Engineer: The binder covers a surface of YbeY, an endoribonuclease from Pseudomonadota, where exposed strands meet short helices and acidic loops.

The target is MSEGPSIIENTLEFENCTIYLSNEYSTELNFDYKNITKKTVKELLNTLKCPKAESFELSMKLSDNDTVQQLNKQYRGKDYPTNVLSFEEDLDDQFADFMDEDEPTYIGDIIFAVPVVLQQAQEQNKPVEEHFAHLVAHSILHVFGFDHIDEHEAQVMEDLEIKILQRLQIANPYIER

The starting minibinder is MLTEKEFYEKFLELKEEYEEVIKNGSKDVTPVDITQRVIDFLTEQKDNFDEEILIALARKFRVLMRKYPGYERLFKKR

Modelled complex:
């Protein structure tokens, strides 16, 4: 872990979704991750046409390489920091005696390795805002249960990402001229 | 038997301990340990306070866990 960082938290509210966004990486980032997340999630929810009757919660965390590397090793057996990890974990079972049926469904955790995200944006010659938006969309789709294990599912997920990015006026990264 | 004020004060102490452990670490106590202490505390108070109050406080603590996720909970519970 980084030495003694402050944790900056924001709660992002949407009609039927709440995102708990925390930044434990740095108080000074050169991109507006809060606004990017807000815009991306709004267009993702519009693209998916999520049912209004269902309420969801998820957590997103901006973190460092050491944290993500440790999680990647433990969860996937890979000892390197990847750009983003998603977890579908449900700790609500411990609180079962203290829950209403109307409470929103917690669908997962998403953790970014900020230095990897920054490096990839530079390597790909992209604004970091566009790269981060893509990763936000990608990781949330994964938490919603989209998968990219086989070619067909990967194509469906990519198509959704492209649609979301187009609504954000971000060019399709998979098509080159 | 706890008064309502003492009940809220003890709950706040557990929340503050959770935040402290997340932010500064602890050699003896994990975020999961504190979560279990919260569950135990609410269970002990089932007969003393309305279910609605217990559910509201449990929700407040779960929201705290979402804002300040403990990495330990991500390692094991699949």
């Amino acid at each position: 872990m980084s030495e003694g960082p402050s944790i900056i938290e924001n709660t992002l509210e949407f009609e039927n979704c709440t995102i708990y966004l925390s930044n434990e990486y740095s108080t000074e980032l050169n991109f507006d991750y809060k606004n990017i997340t807000k815009k991306t999630v709004k267009e993702l929810l519009n693209t998916l046409k999520c049912p209004k009757a269902e309420s969801f919660e998820l957590s997103m965390k901006l973190s460092d390489n050491d944290t993500v590397q440790q999680l990647n090793k433990q969860y996937r057996g890979k000892d390197y920091p990847t750009n983003v990890l998603s977890f579908e974990e449900d700790l609500d079972d411990q609180f079962a005696d203290f829950m209403d049926e109307d409470e929103p469904t917690y669908i997962g955790d998403i953790i970014f390795a900020v230095p990897v995200v920054l490096q990839q944006a530079q390597e790909q010659n992209k604004p970091v805002e566009e790269h981060f938006a893509h990763l936000v969309a990608h990781s949330i789709l994964h938490v919603f249960g989209f998968d990219h294990i086989d070619e067909h599912e990967a194509q469906v997920m990519e198509d959704l990402e492209i649609k979301i990015l187009q609504r954000l006026q971000i060019a399709n990264p998979y098509i080159e001229r | 038997m706890l008064t309502e004020k003492e009940f809220y004060e003890k709950f706040l102490e557990l929340k503050e301990e959770y935040e402290e452990v997340i932010k500064n670490g602890s050699k003896d106590v994990t975020p999961v340990d504190i979560t279990q202490r919260v569950i135990d505390f609410l269970t002990e108070q089932k007969d003393n306070f309305d279910e609605e109050i217990l559910i509201a406080l449990a929700r407040k603590f779960r929201v705290l866990m979402r804002k300040y996720p403990g990495y330990e909970r991500l390692f094991k519970k699949r």

Analyst: All structures and outcomes here are computed predictions, and none comes from an experiment.

Engineer: What about valine 38 to isoleucine in the binder's second helix, with arginine 66 to phenylalanine in its third?

Analyst: The pair is predicted to destabilize the complex greatly, leaving no reliable pose. Val38 only grazes target Phe95, while Arg66 packs against target Tyr20 and Tyr106 and forms a salt bridge with Asp92. Losing that charge may matter, but the edits are not separated.

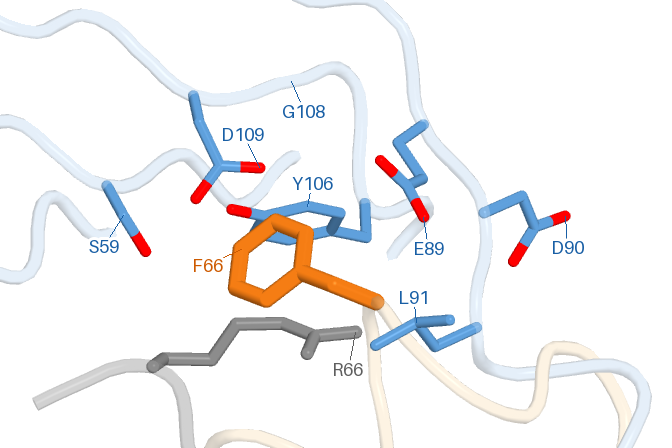
Arginine 66 to phenylalanine, overlaid on the earlier pose near target Ser59 and Tyr106, with the old side chain gray, the new orange and target residues blue. In every panel, a dashed line is a polar contact in that particular model; the discussion ignores those that don't recur across predictions.

Engineer: And arginine 62 to proline in the third helix, with arginine 78 to lysine at the tail's end?

Analyst: The prediction is strongly deleterious, with no dependable placement. Arg62 pairs with target Asp92 and Glu103, whereas Arg78 has no steady partner. Proline removes the charge and tends to break helices, making it the likelier cause.

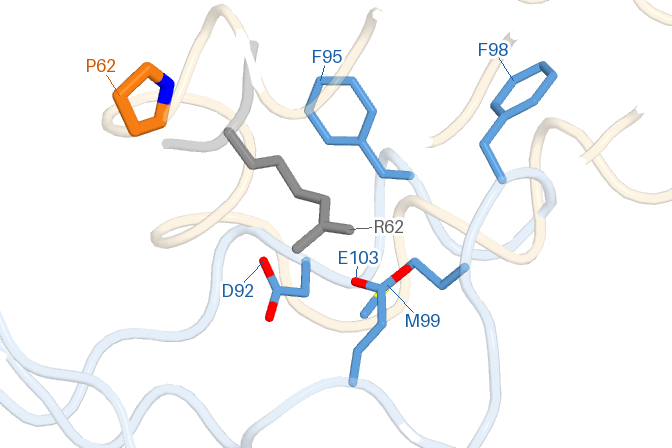
Arginine 62 to proline, overlaid on the earlier pose beside target Asp92 and Glu103.

Engineer: Lysine 46 to valine in the second helix, plus leucine 74 to phenylalanine in the tail?

Analyst: These are predicted to be deleterious, and the pose becomes uncertain. Valine cannot replace Lys46's salt bridge to target Asp97, and phenylalanine may crowd Leu74's place against target Leu71 and Phe87. Either could be responsible.

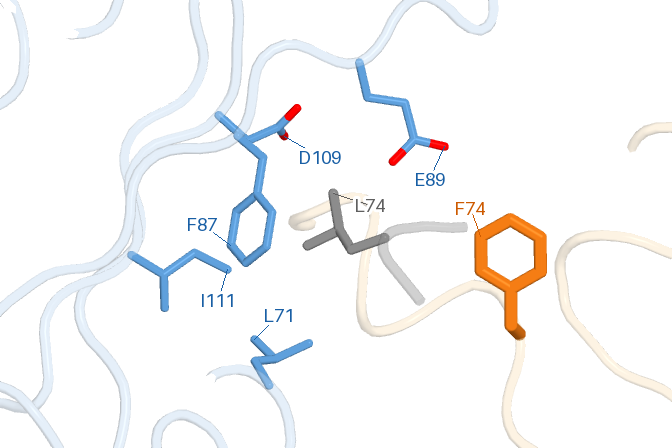
Leucine 74 to phenylalanine, overlaid on the earlier pose near target Leu71 and Phe87.

Engineer: How do isoleucine 39 to phenylalanine, in the second helix, and arginine 73 to proline, in the tail, fare?

Analyst: They are predicted to destabilize the complex severely, and no convincing pose remains. Ile39 rests on target Gln94 and Phe95, and Arg73 pairs with target Asp109. Added bulk, lost charge or a constrained backbone could each contribute.

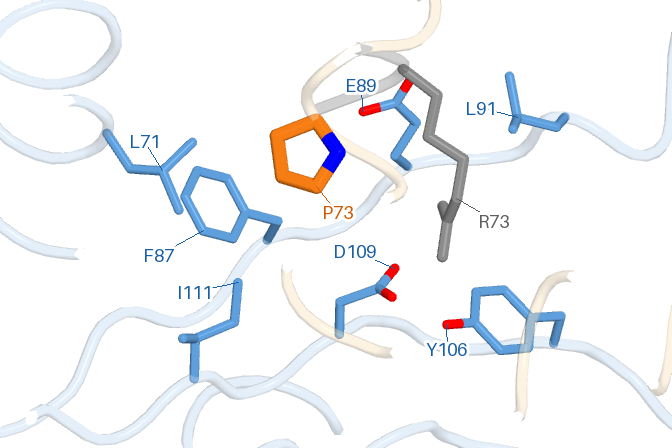
Arginine 73 to proline, overlaid on the earlier pose near target Leu91 and Asp109.

Engineer: What about lysine 67 to tryptophan, at the end of the third helix?

Analyst: In this sequence it is predicted to be highly deleterious. Lys67 lies against target Tyr20, but the variant has no trustworthy pose to show why tryptophan fares badly. The start remains the working design.

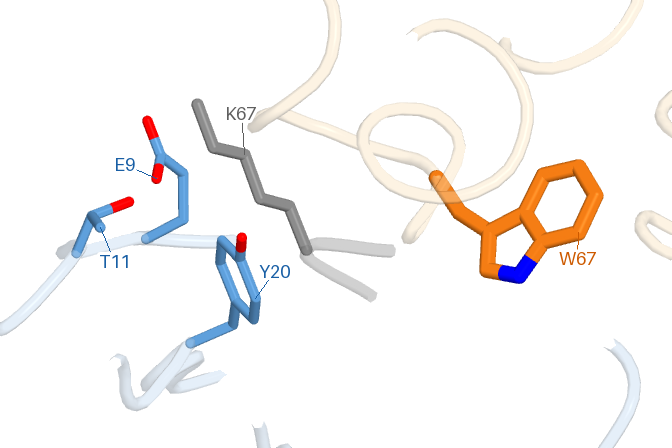
Lysine 67 to tryptophan, overlaid on the earlier pose beside target Glu9, Thr11 and Tyr20.

Engineer: Isoleucine 55 to lysine in the third helix, with lysine 76 to arginine in the tail?

Analyst: This variant is predicted to stabilize the complex and becomes the working design. Like isoleucine, Lys55 packs on target Phe98, but it also reaches Met99 and forms a salt bridge with Asp100, which plausibly suits this greasy yet acidic patch. Position 76 goes from brushing target Gln74 to packing on Leu91. Elsewhere, binder Lys67 gains a salt bridge to target Glu9. Neither edit can take sole credit.

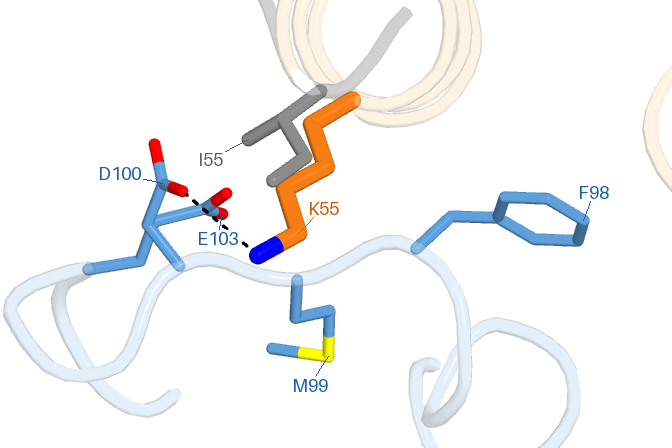
Isoleucine 55 to lysine, beside target Phe98, Met99 and Asp100.

Engineer: And arginine 66 to asparagine?

Analyst: A large destabilization is predicted, with no credible pose. Arg66 now pairs with target Glu57 and Asp92 while lying against Tyr20 and Tyr106. Short, neutral asparagine probably lacks both the reach and the charge.

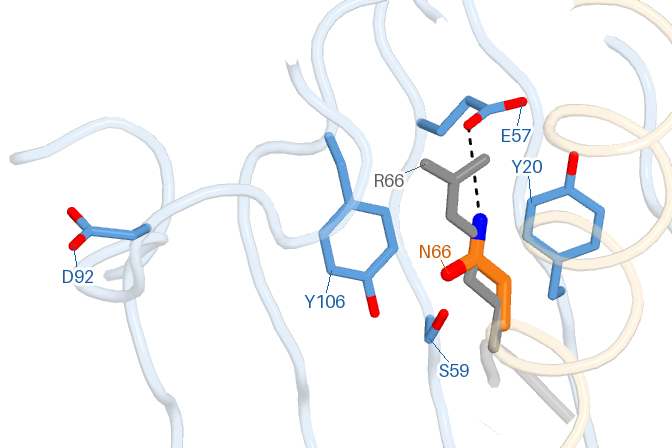
Arginine 66 to asparagine, among target Tyr20, Glu57, Asp92 and Tyr106.

Engineer: Arginine 73 to asparagine, together with arginine 78 to glutamate?

Analyst: Together they are predicted to be deleterious. Position 73 loses salt bridges to target Glu89 and Asp109, keeping only a backbone hydrogen bond to Gln74. Position 78 comes away from target Tyr75. Both edits make the tail less positive, which may be costly on an acidic surface.

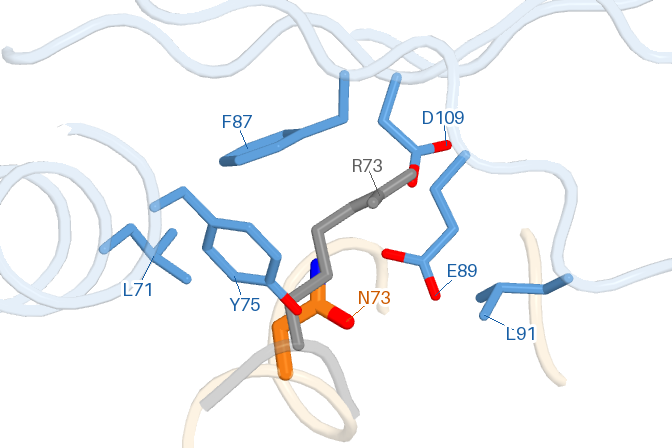
Arginine 73 to asparagine, near target Tyr75, Glu89 and Asp109.

Engineer: What does arginine 76 to valine do?

Analyst: It is predicted to destabilize the complex sharply, leaving the placement unresolved. Binder Arg76 packs on target Leu91. Valine may be too short to do so, though that contact alone hardly explains so large an effect.

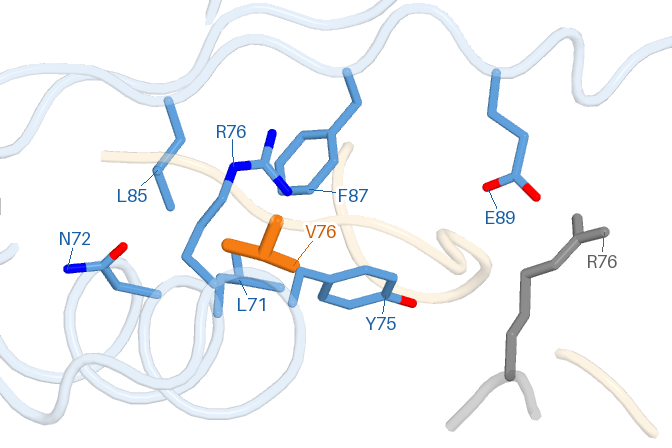
Arginine 76 to valine, overlaid on the earlier pose near target Tyr75, Phe87 and Glu89.

Engineer: Proline 69 to tyrosine and tyrosine 71 to asparagine, early in the tail?

Analyst: That combination is predicted to be deleterious. Tyr69 finds target Leu91 and Tyr106 but loses proline's packing and backbone hydrogen bond with target Lys61. Asn71 still hydrogen bonds to target Glu24 without packing against it. Lost rigidity or lost packing could be the cause.

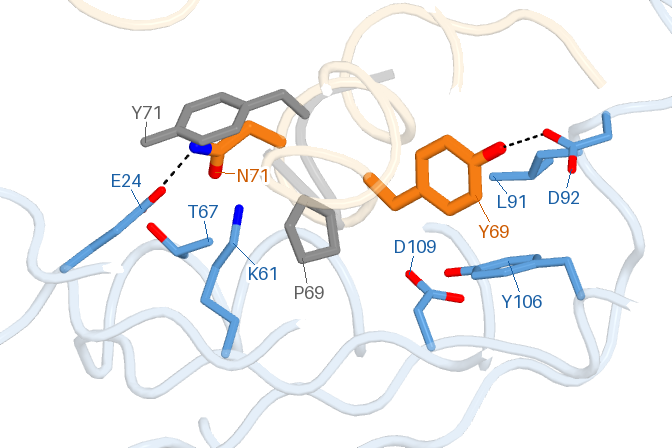
Proline 69 to tyrosine and tyrosine 71 to asparagine, near target Glu24, Lys61 and Tyr106.

Engineer: What about lysine 67 to tryptophan in the current working design?

Analyst: Here it is predicted to be beneficial, and it is carried forward. Lysine's salt bridge to target Glu9 gives way to a broad ring covering Glu9, Asn10, Thr11 and Tyr20 on the target's strands. The only differences from the earlier attempt are binder Lys55 and Arg76, which may settle the binder enough for the ring to fit.

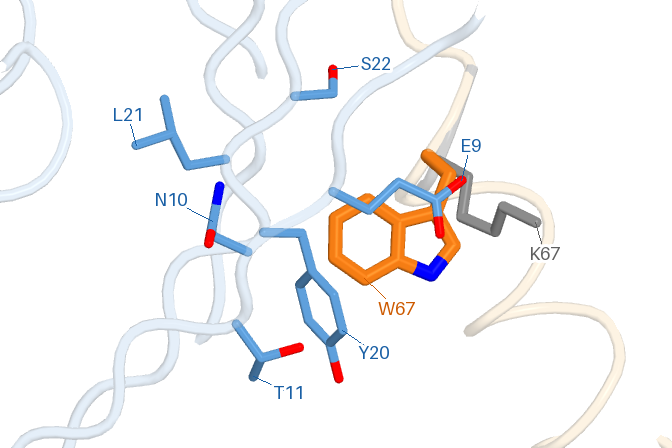
Lysine 67 to tryptophan, against target Glu9, Asn10, Thr11 and Tyr20.

Engineer: Glycine 70 to proline with glutamate 72 to glutamine, both in the tail?

Analyst: The pair is predicted to stabilize the complex and joins the working design. Gly70 makes only glancing contact, whereas Pro70 packs on target Glu89. Position 72, previously without a steady partner, gains a backbone hydrogen bond to target Tyr75. The pose shifts, bringing binder Val32 and Thr35 onto target Leu91 and taking binder Val63 off target Tyr20. A stiffer loop and less negative charge could both help.

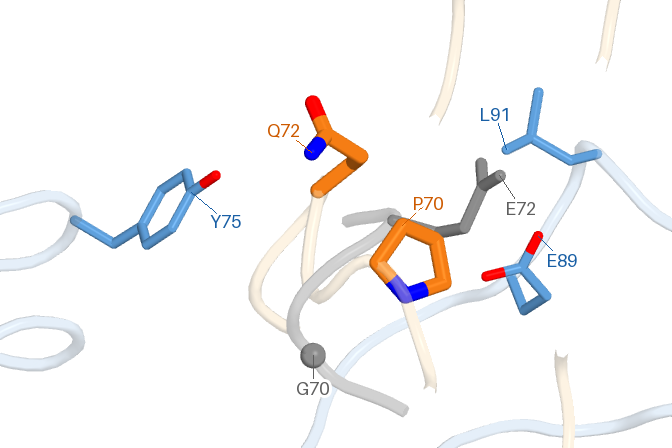
Glycine 70 to proline and glutamate 72 to glutamine, with the old binder overlaid on the new pose near target Tyr75, Glu89 and Leu91.

Engineer: Leucine 54 to tyrosine, in the third helix?

Analyst: The predicted effect is strongly deleterious, with no well-defined pose. Leu54 packs on target Phe98, and a larger ring with a polar tip probably fits that space poorly.

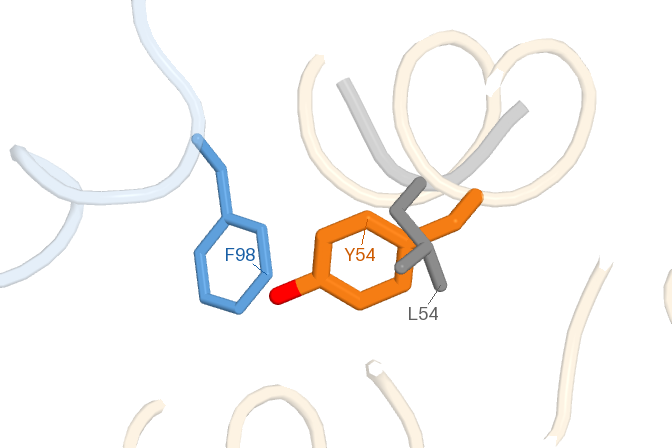
Leucine 54 to tyrosine, overlaid on the earlier pose beside target Phe98.

Engineer: And leucine 74 to methionine?

Analyst: It is predicted to be neutral, so leucine stays. Both side chains pack on target Tyr75, Arg76, Leu85 and Phe87, suggesting that either hydrophobic chain fills the site adequately.

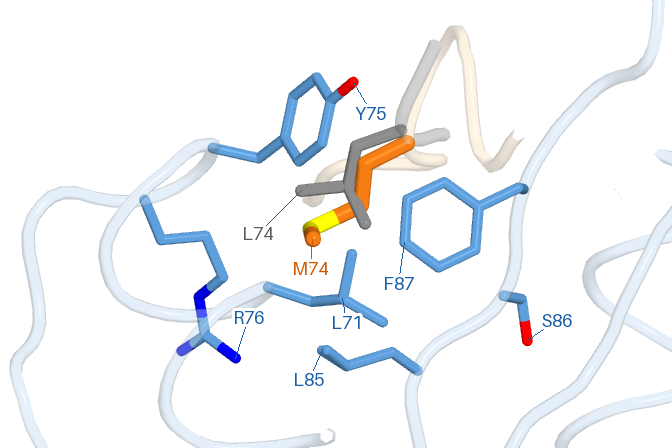
Leucine 74 to methionine, among target Tyr75, Arg76, Leu85 and Phe87.

Engineer: How does tryptophan 67 to asparagine fare?

Analyst: It is predicted to destabilize the complex greatly. Trp67 now spreads over target Glu9, Asn10 and Tyr20 through Ser22, while asparagine holds no steady contact. Binder Arg66 also loses its salt bridge to target Asp92, so the ring may help position its neighbours.

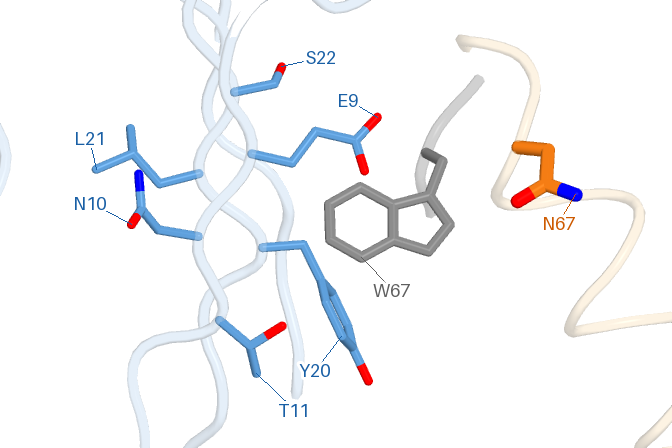
Tryptophan 67 to asparagine, near target Glu9, Asn10, Tyr20 and Ser22.

Engineer: Tryptophan 67 to lysine, with tyrosine 71 to phenylalanine?

Analyst: This variant is predicted to be very deleterious. Lys67 recovers the salt bridge to target Glu9 but gives up the broad packing. Phe71 keeps tyrosine's contacts, including target Leu71, Phe87 and Ile111. That points toward the lost tryptophan, although the edits are not separated.

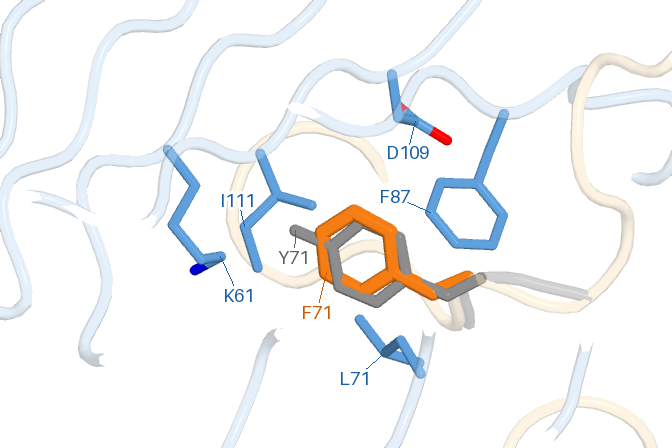
Tyrosine 71 to phenylalanine, beside target Leu71, Phe87 and Ile111.

Engineer: And phenylalanine 75 to histidine, in the tail?

Analyst: The prediction is essentially neutral, and phenylalanine stays. Both rings pack on target Ser86 through Glu88 and His142, with a backbone-to-backbone hydrogen bond to Ser86. Histidine trades contact with target Val143 for a hydrogen bond to the His142 backbone, apparently an even exchange.

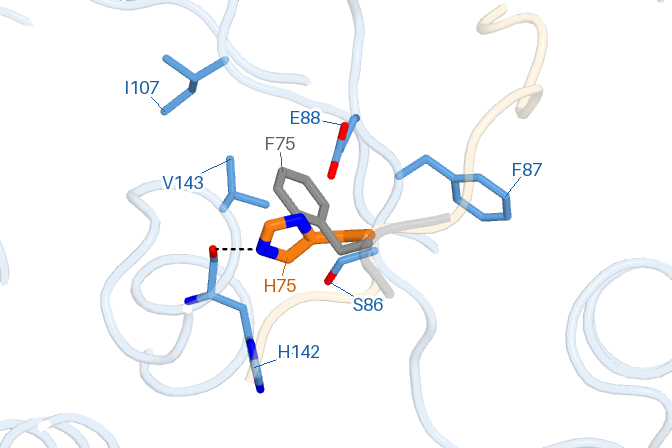
Phenylalanine 75 to histidine, near target Ser86, His142 and Val143.

Engineer: Which design is best overall?

Analyst: The one carrying Lys55, Trp67, Pro70, Gln72 and Arg76. It is predicted to be far more favorable than the start, with a confidently modelled interface.

Its sequence is MLTEKEFYEKFLELKEEYEEVIKNGSKDVTPVDITQRVIDFLTEQKDNFDEEILKALARKFRVLMRWYPPYQRLFRKR

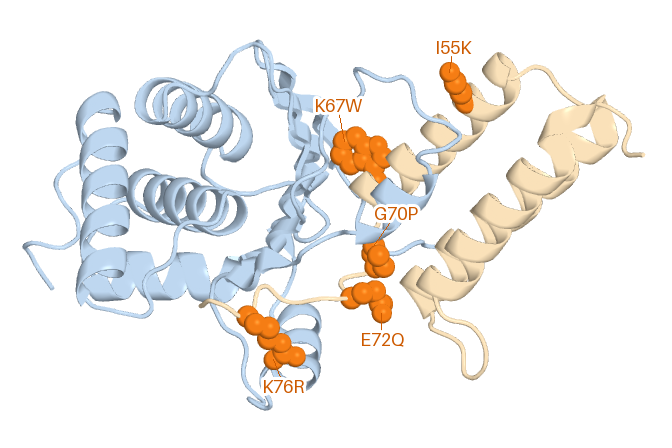
The final complex, with the target pale blue, the binder pale orange and side chains that differ from the start as orange spheres.

Engineer: So what does this target want from a binder?

Analyst: The predictions favor hydrophobic packing around target Phe95 and Phe98, supplied by binder Ile39, Leu42, Leu54 and Phe61. They favor long, positive side chains at binder positions 46, 55, 62, 66 and 73, facing the target's acids. Tryptophan at binder position 67 suits the exposed strands, though only with supporting edits elsewhere. In the tail, they favor the Pro70 and Gln72 pair, a ring at 71, leucine or methionine at 74, and phenylalanine or histidine at 75.

They disfavor tyrosine at binder position 54, shortening Arg66 or Arg76, and removing Trp67 once it is seated. Proline at 62 or 73 and a more acidic tail also look unfavorable, though that evidence comes only from paired edits.